Student: The target is a lipoprotein, with this sequence: MGKSNHYIYSIIFLILLVLTGCGKKYTITPDLLPTAHVNQEYRQLIQISGGQVVDKNAELTTDIPEDLGITVKPENDLSRYNIIEIKGKPKYEGTYSISIYADFFGGGNNEIKKTYTLKVEK

The starting design is a nanobody: QLQLVESGGGLVQAGGSMRLSCAASGFIGDTIMGWHRQAPGKQRELVAKIFGEDTYYDDSVKGRFTISRDNTKNTVYLQMNSLKVEDTAVYYCAAVQAYLNEVKDYWGQGTQVTVSS

Backbone model:
């Protein structure tokens, strides 16, 4: 086990640190919502990571009709707007938007603003 | 399966201080952690939470309570200062983890805090 293996592990560790902390303290996942299918159970979590969302400032809006059978809401009382659940069994096809605005304690320009497309097919 | 064990509760005089600890059986550095309390005859309420380095406090405890985390010990603390009789409650440690579209809630068994006048 030479110095080259130690150097390689050190480089990998540094790359992982840069990738996990690179660019933004706060992140939102997934990048894209998976496609939903008519009459099939759908469940997707939207997760905001890196810190605590200021829940009173959070905005969650959607054009999903109430009769589609999909709900979009915070998943849990502790996590509130850090974990949002999209869930249900959609009754018909369509393309819909889900928009999220979140800001965070301690940073004026560290907001997240994301609009997802939810596509429901056959 | 994450297990949470609270300690540090007991009897304290009004105006006093107390520190609660919540030992976790696994890594909590990427977990939303919080303290709830339930006073007799009342609903359980969130007191404080921590995610990363960001904290939140209920208005009734802001300025008096401090939540913190030691990731090397997998432990969350609640430092309670300037205690009032109305802080009397069972205090519960809680955690929320999300992974691969699943969310799991974990709760400790609670520790009694009694503030006497």
């Amino acid at each position: 086990m030479g110095k080259s293996n130690h150097y390689i592990y050190s480089i990998i560790f540094l790359i992982l640190l840069v990738l996990t902390g690179c660019g933004k303290k706060y992140t939102i996942t997934p990048d894209l919502l998976p496609t939903a299918h008519v009459n099939q159970e759908y469940r997707q979590l939207i997760q905001i990571s890196g810190g605590q969302v200021v829940d009173k400032n959070a905005e969650l809006t959607t054009d999903i009709p109430e009769d589609l059978g999909i709900t979009v809401k915070p998943e849990n009382d502790l996590s509130r707007y850090n974990i949002i659940e999209i869930k249900g069994k959609p009754k018909y096809e369509g393309t819909y938007s889900i928009s999220i605005y979140a800001d965070f304690f301690g940073g004026g320009n560290n907001e997240i603003k994301k609009t997802y497309t939810l596509k429901v097919e056959k | 399966q994450l297990q949470l064990v609270e300690s540090g509760g007991g009897l304290v005089q009004a105006g006093g201080s107390m520190r609660l600890s919540c030992a976790a059986s696994g890594f909590i550095g990427d977990t939303i952690m919080g303290w709830h309390r339930q006073a007799p005859g009342k609903q359980r309420e969130l007191v404080a939470k921590i995610f990363g380095e960001d904290t939140y406090y209920d208005d009734s405890v802001k300025g008096r309570f401090t939540i913190s985390r030691d990731n090397t010990k997998n432990t969350v603390y609640l430092q309670m200062n300037s205690l009032k009789v109305e802080d009397t409650a069972v205090y519960y440690c809680a955690a929320v983890q999300a992974y691969l579209n699943e969310v799991k809630d974990y709760w400790g068994q609670g520790t009694q805090v009694t503030v006497s006048s």

How does it sit on the target?

Tutor: Every structure and every effect on binding here comes from computational prediction, with nothing measured. Residues are numbered sequentially along each chain, without an antibody scheme.

In the binder's CDR2, Asp54 forms a salt bridge with target Lys25, Lys49 forms one with target Asp55, and Phe51 lies against target Ser49, Gly51 and Asn82. Ile32 of CDR1 and Val96 of CDR3 both meet target Leu78. Further along CDR3, Asn101 hydrogen-bonds to target Arg43, and Val103 rests on target Leu45 and Glu75.

Student: Call the best design at each point the parent sequence. Following D54I, how does the mutant compare with it?

Tutor: It is predicted to bind far worse. Besides pairing with target Lys25, the binder's Asp54 hydrogen-bonds to target Tyr26 and the Gln52 backbone. An isoleucine side chain can do none of this, which probably explains why the mutant has no reliable placement on the target.

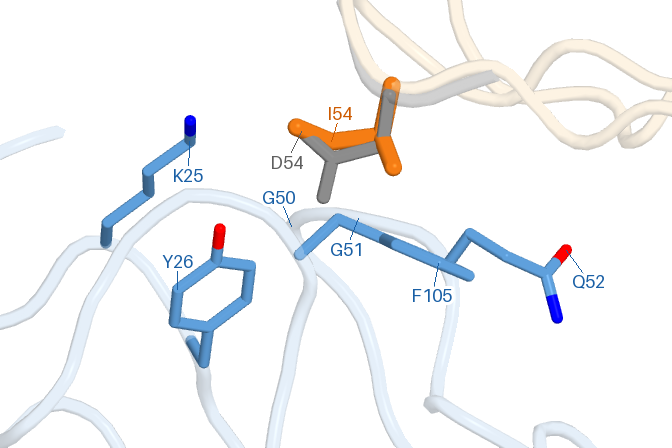
D54I laid onto the earlier design's pose, with the old side chain gray, the new one orange, and target residues including Lys25, Tyr26 and Gln52 blue. Each close-up shows one of several predicted models, with close polar atoms joined by dashes; only those that persist from model to model count as bonds in the text.

Student: After A98V, does binding go down?

Tutor: No, predicted binding goes up, and this mutant becomes the parent sequence. Ala98 in CDR3 only grazes target Gln47 and Ile83, whereas valine settles against both. Its extra methyl groups seem to fill spare room, outweighing the contacts that binder Asn101 loses with target Gln44 and the Arg43 backbone.

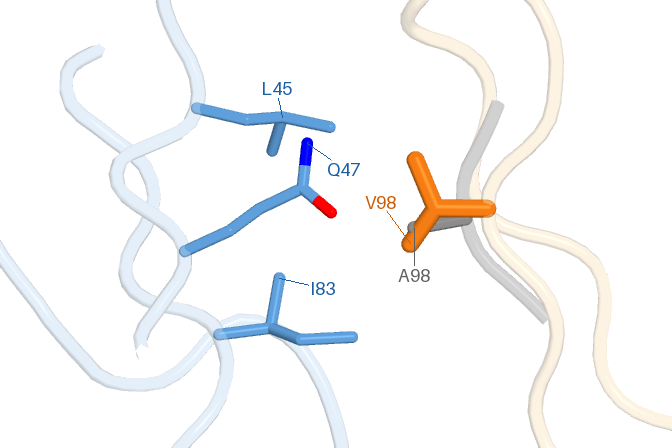
A98V beside target Leu45, Gln47 and Ile83, with the old binder laid onto the new pose.

Student: Say what D30N does to the interaction.

Tutor: Nothing notable; the modelled interaction holds. Neither aspartate nor asparagine keeps a lasting contact with the target from this CDR1 position, so the charge appears unimportant. The parent sequence keeps Asp30.

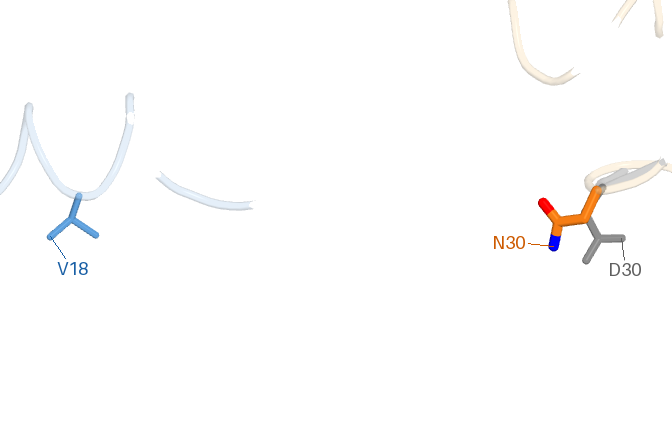
D30N, shown with target Val18.

Student: Does N101P hurt binding?

Tutor: Yes, it is predicted to hurt badly, and no trustworthy bound arrangement emerges. Binder Asn101 touches target Leu45 and uses its backbone to hydrogen-bond to target Arg43. Proline lacks a backbone NH and restricts the chain's angles, so it may disrupt that bond or the shape of CDR3.

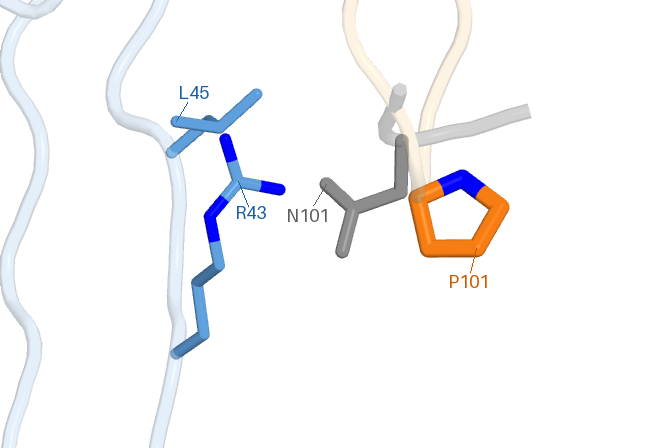
N101P, shown with target Arg43 and Leu45.

Student: In short, what is the expected effect of N101W?

Tutor: It is expected to diminish binding, though less than proline does. The backbone bond to target Arg43 survives, but the contact with target Leu45 goes. The bulky indole apparently cannot lie where asparagine does, so Asn101 stays.

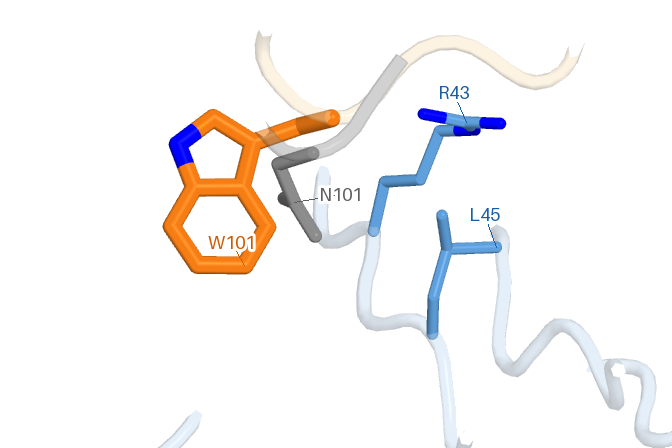
N101W, shown with target Arg43 and Leu45.

Student: Following V98I, how does the binder compare with the parent sequence?

Tutor: It is predicted to bind worse. Isoleucine keeps valine's contacts with target Gln47 and Ile83 and also reaches Leu45, so the contacts alone don't explain the drop. Perhaps the extra carbon crowds a space that alanine underfills. Val98 is retained.

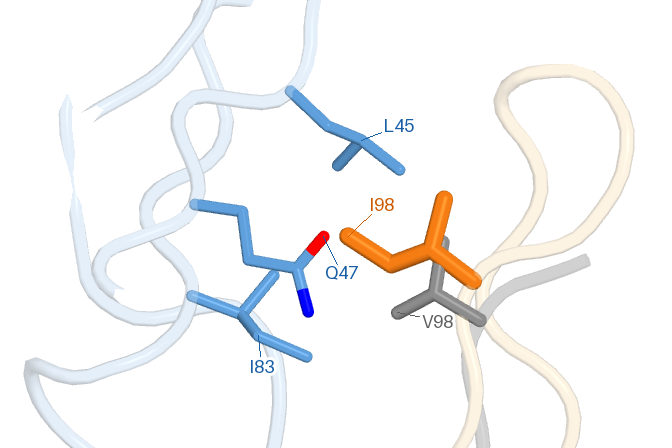
V98I beside target Leu45, Gln47 and Ile83.

Student: Does binding fall after V96L?

Tutor: Yes, computed binding falls steeply. Val96 in CDR3 leans on target Leu78, and with leucine the binder finds no convincing position. Both side chains are hydrophobic, so the likely trouble is leucine's greater length or different branching.

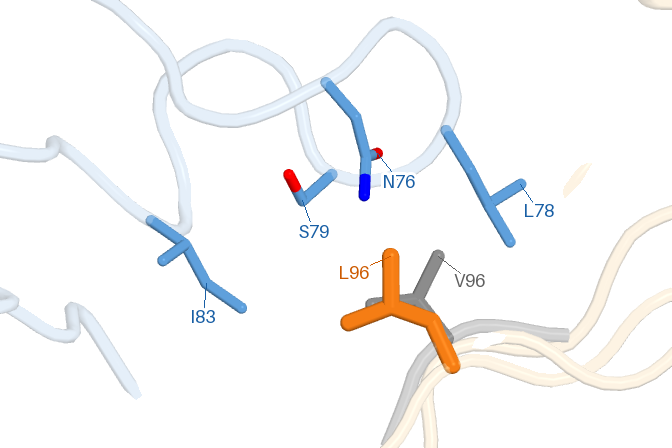
V96L among target Asn76, Leu78, Ser79 and Ile83.

Student: Tell me what F51S does to the interaction.

Tutor: It greatly loosens the modelled interaction. The binder's Phe51 spreads across target Ser49, Gly51, Gln52 and Asn82. Serine gains a hydrogen bond to the target's Gly51 backbone but no longer reaches Ser49 or Asn82. That bond seems a poor trade for a broad ring covering the surface.

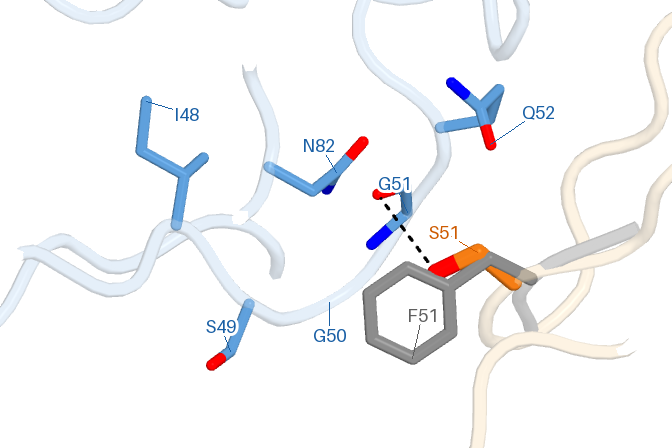
F51S beside target Ser49, Gly51, Gln52 and Asn82.

Student: Is F51L harmful to binding?

Tutor: Yes, the predicted harm is large. Of the ring's target partners, leucine keeps only Gln52. Nearby, binder Asp54 also loses its hydrogen bond to target Tyr26 and its contact with target Gly51. Being hydrophobic appears insufficient here, and the flat ring may help seat the rest of CDR2.

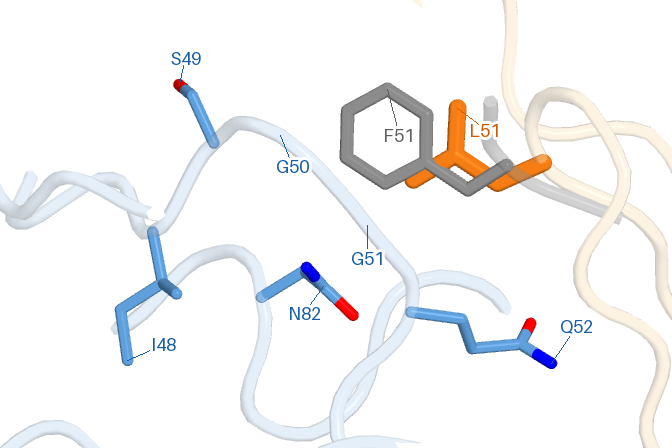
F51L beside target Ser49, Gly51, Gln52 and Asn82.

Student: What effect should I expect from D54E?

Tutor: Essentially none is expected. Glutamate preserves the salt bridge to target Lys25 and the hydrogen bonds to Tyr26 and the Gln52 backbone, and also touches target Gly106. The site seems to accept a longer side chain provided the carboxylate remains. The parent sequence keeps Asp54.

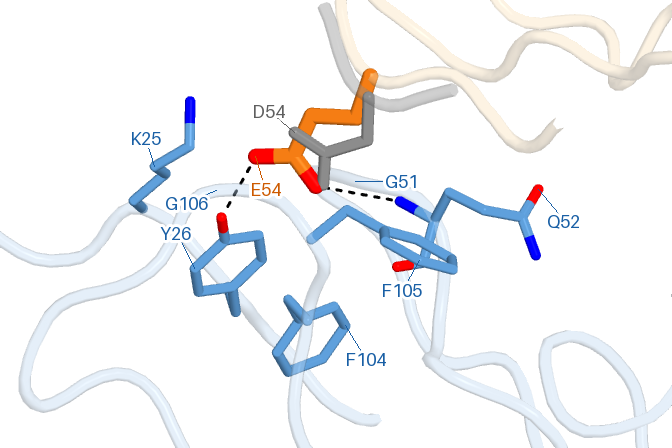
D54E among target Lys25, Tyr26, Gln52 and Gly106.

Student: And with D54T, how does the mutant compare?

Tutor: It is predicted to bind far worse. Threonine touches target Gln52 and Phe105, but aspartate's salt bridge and hydrogen bonds vanish. A short, neutral hydroxyl apparently cannot replace the acid, even though binder Asn101 regains a bond to the target's Arg43 backbone.

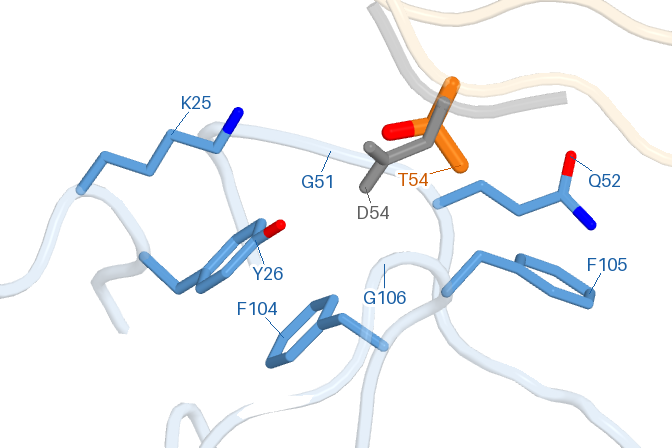
D54T among target Lys25, Tyr26, Gln52 and Phe105.

Student: After D105E, does binding drop?

Tutor: No, predicted binding rises, and the swap joins A98V in the parent sequence. Asp105 in CDR3 only brushes target Asn76 by this stage, while glutamate hydrogen-bonds to it, plausibly through its longer reach. Binder Asp54 also gains a bond to the target's Gly106 backbone, which may contribute.

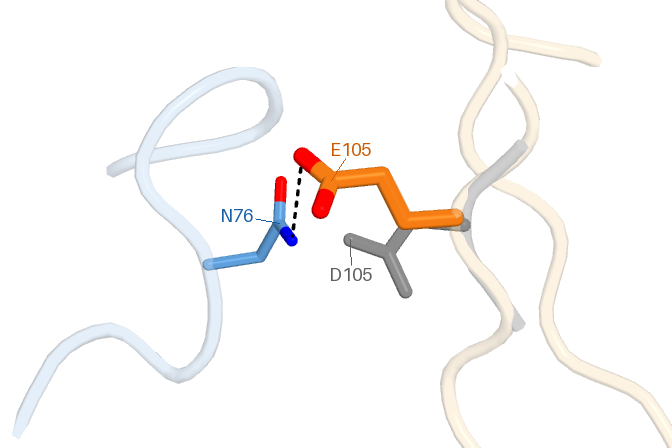
D105E, shown with target Asn76.

Student: Say what Y56H does to the interaction.

Tutor: The computed interaction holds about steady. Histidine in CDR2 rests against target Phe105 as tyrosine does, suggesting that the smaller ring suffices. A salt bridge appears between binder Glu102 and target Arg43 without a clear benefit, and the swap is not kept.

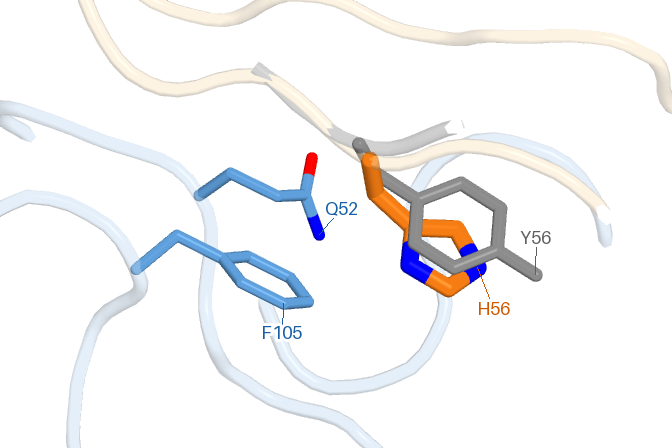
Y56H beside target Gln52 and Phe105.

Student: Does V103R hurt binding?

Tutor: Yes, it is predicted to hurt. Arginine in CDR3 forms a salt bridge with target Glu75 but gives up valine's contact with target Leu45. Elsewhere, binder His36 picks up target Asp77 and Leu78, and binder Asn101 bonds to the target's Arg43 backbone. The compact hydrophobic contact may be worth more than these additions together.

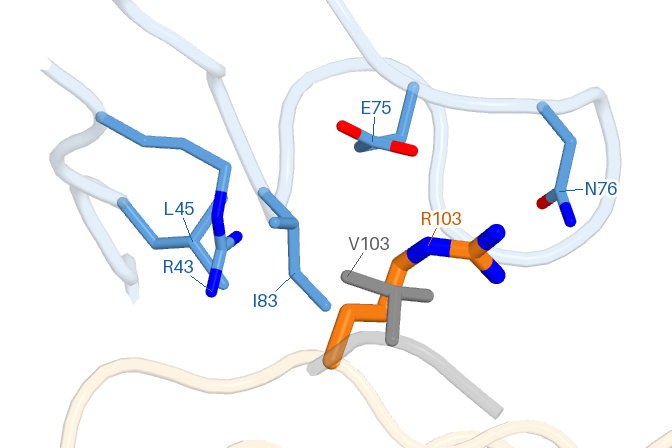
V103R among target Arg43, Leu45 and Glu75.

Student: Briefly, what is expected of D54V?

Tutor: It is expected to diminish binding sharply, leaving no dependable picture of the complex. Valine cannot reproduce the polar links from binder Asp54 to target Lys25 and Tyr26. Together with isoleucine, threonine and glutamate, it points to a need for negative charge here.

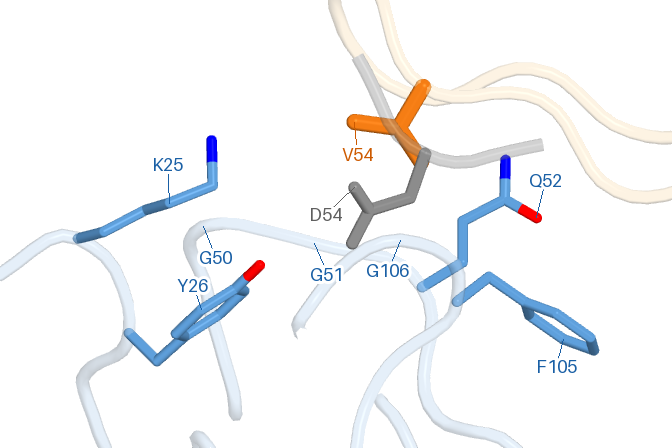
D54V among target Lys25, Tyr26, Gln52 and Gly106.

Student: Following T55A, how does the binder compare with the parent sequence?

Tutor: It is predicted to bind better, so the swap is carried forward. Threonine and alanine both merely skim target Phe105, so local contacts don't explain the gain. Elsewhere, binder Glu102 gains a salt bridge with target Arg43, while binder Glu105 loses its bond to target Asn76. An indirect effect on how CDR2 sits is possible.

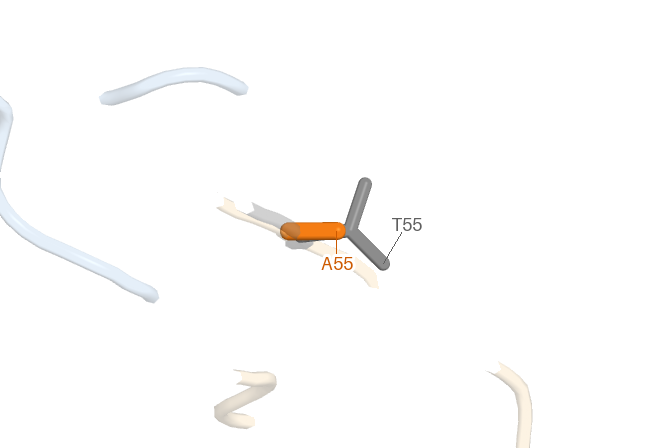
T55A, with no target residue close enough to be drawn.

Student: Does binding go down with K104S?

Tutor: No, it stays level in the prediction. Neither side chain at this CDR3 position engages the target consistently. Binder Glu105 recovers its bond to target Asn76 as binder Glu102 loses its bridge to target Arg43, changes that may offset each other. Lys104 stays.

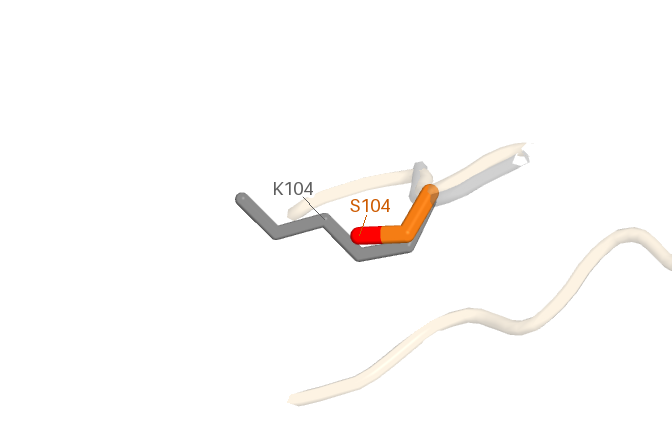
K104S, with no target residue near enough to be shown.

Student: What does Y56L do to the interaction?

Tutor: Nothing notable, according to the prediction. Leucine keeps the contact with target Phe105 and adds target Gln52, Val54 and Asp55. However, binder Asp54 loses touch with target Phe105, and binder Lys62 comes near the similarly charged target Lys56. These effects may cancel, and the parent sequence keeps Tyr56.

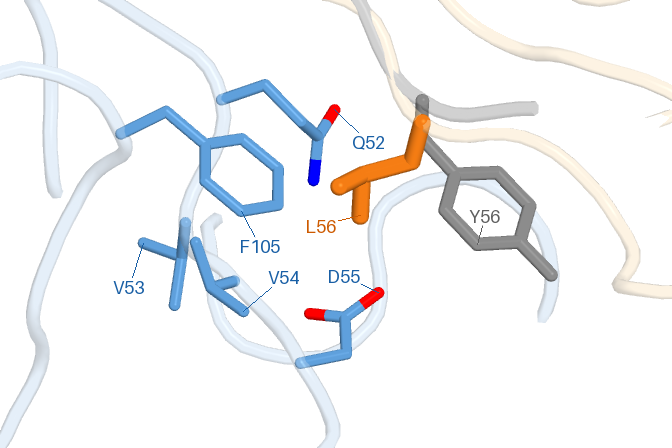
Y56L beside target Gln52, Val54, Asp55 and Phe105.

Student: Does F51N hurt binding?

Tutor: Yes, modelled binding suffers. Like serine, asparagine hydrogen-bonds to the target's Gly51 backbone but loses target Ser49 and Asn82. Binder Asp54 also stops resting against target Tyr26, although binder Glu105 regains its bond to target Asn76. Again, the ring's coverage seems to matter more than a new polar contact.

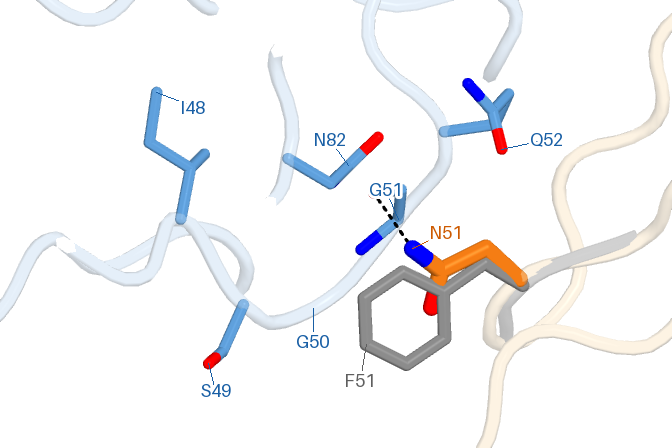
F51N beside target Ser49, Gly51, Gln52 and Asn82.

Student: Which design ranks highest overall?

Tutor: The one carrying T55A/A98V/D105E. It is predicted to bind far better than the start, with a confidently modelled interface.

Its sequence is: QLQLVESGGGLVQAGGSMRLSCAASGFIGDTIMGWHRQAPGKQRELVAKIFGEDAYYDDSVKGRFTISRDNTKNTVYLQMNSLKVEDTAVYYCAAVQVYLNEVKEYWGQGTQVTVSS

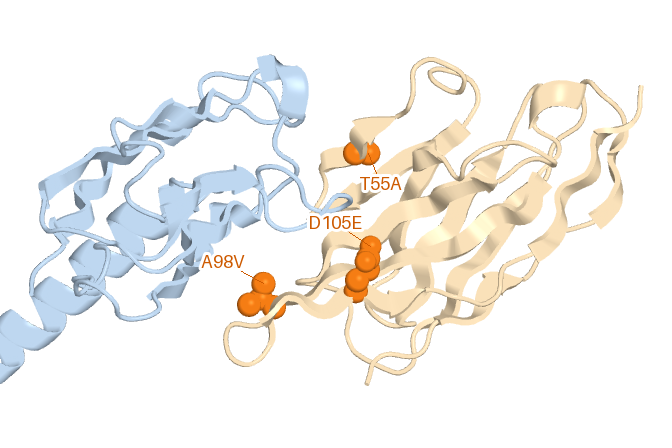
The whole final complex, with the target pale blue, the binder pale orange, and the side chains changed by T55A/A98V/D105E as orange spheres.

Student: So what does this target want from a binder?

Tutor: In CDR2, the predictions favor an acid at position 54, either aspartate or glutamate, facing target Lys25 and Tyr26, and phenylalanine at 51 to cover the surface around target Gly51. Binder Ile32 and Lys49 contact target Leu78 in both the starting and final designs, but no mutant tests them.

In CDR3, they favor compact hydrophobic side chains: Val96 against target Leu78, Val98 against target Gln47 and Ile83, and Val103 against target Leu45. Asparagine is preferred at 101, where the backbone bonds to target Arg43. Binder Ala55 and Glu105 also help, though neither has a firm target contact in the final model. Positions 30, 56 and 104 tolerate the swaps tried.

The predictions argue against removing the binder's charge at 54, trading the ring at 51 for something smaller, putting proline or tryptophan at 101, or enlarging those valines. On this surface, a side chain that fits appears to count for more than one that simply adds contacts.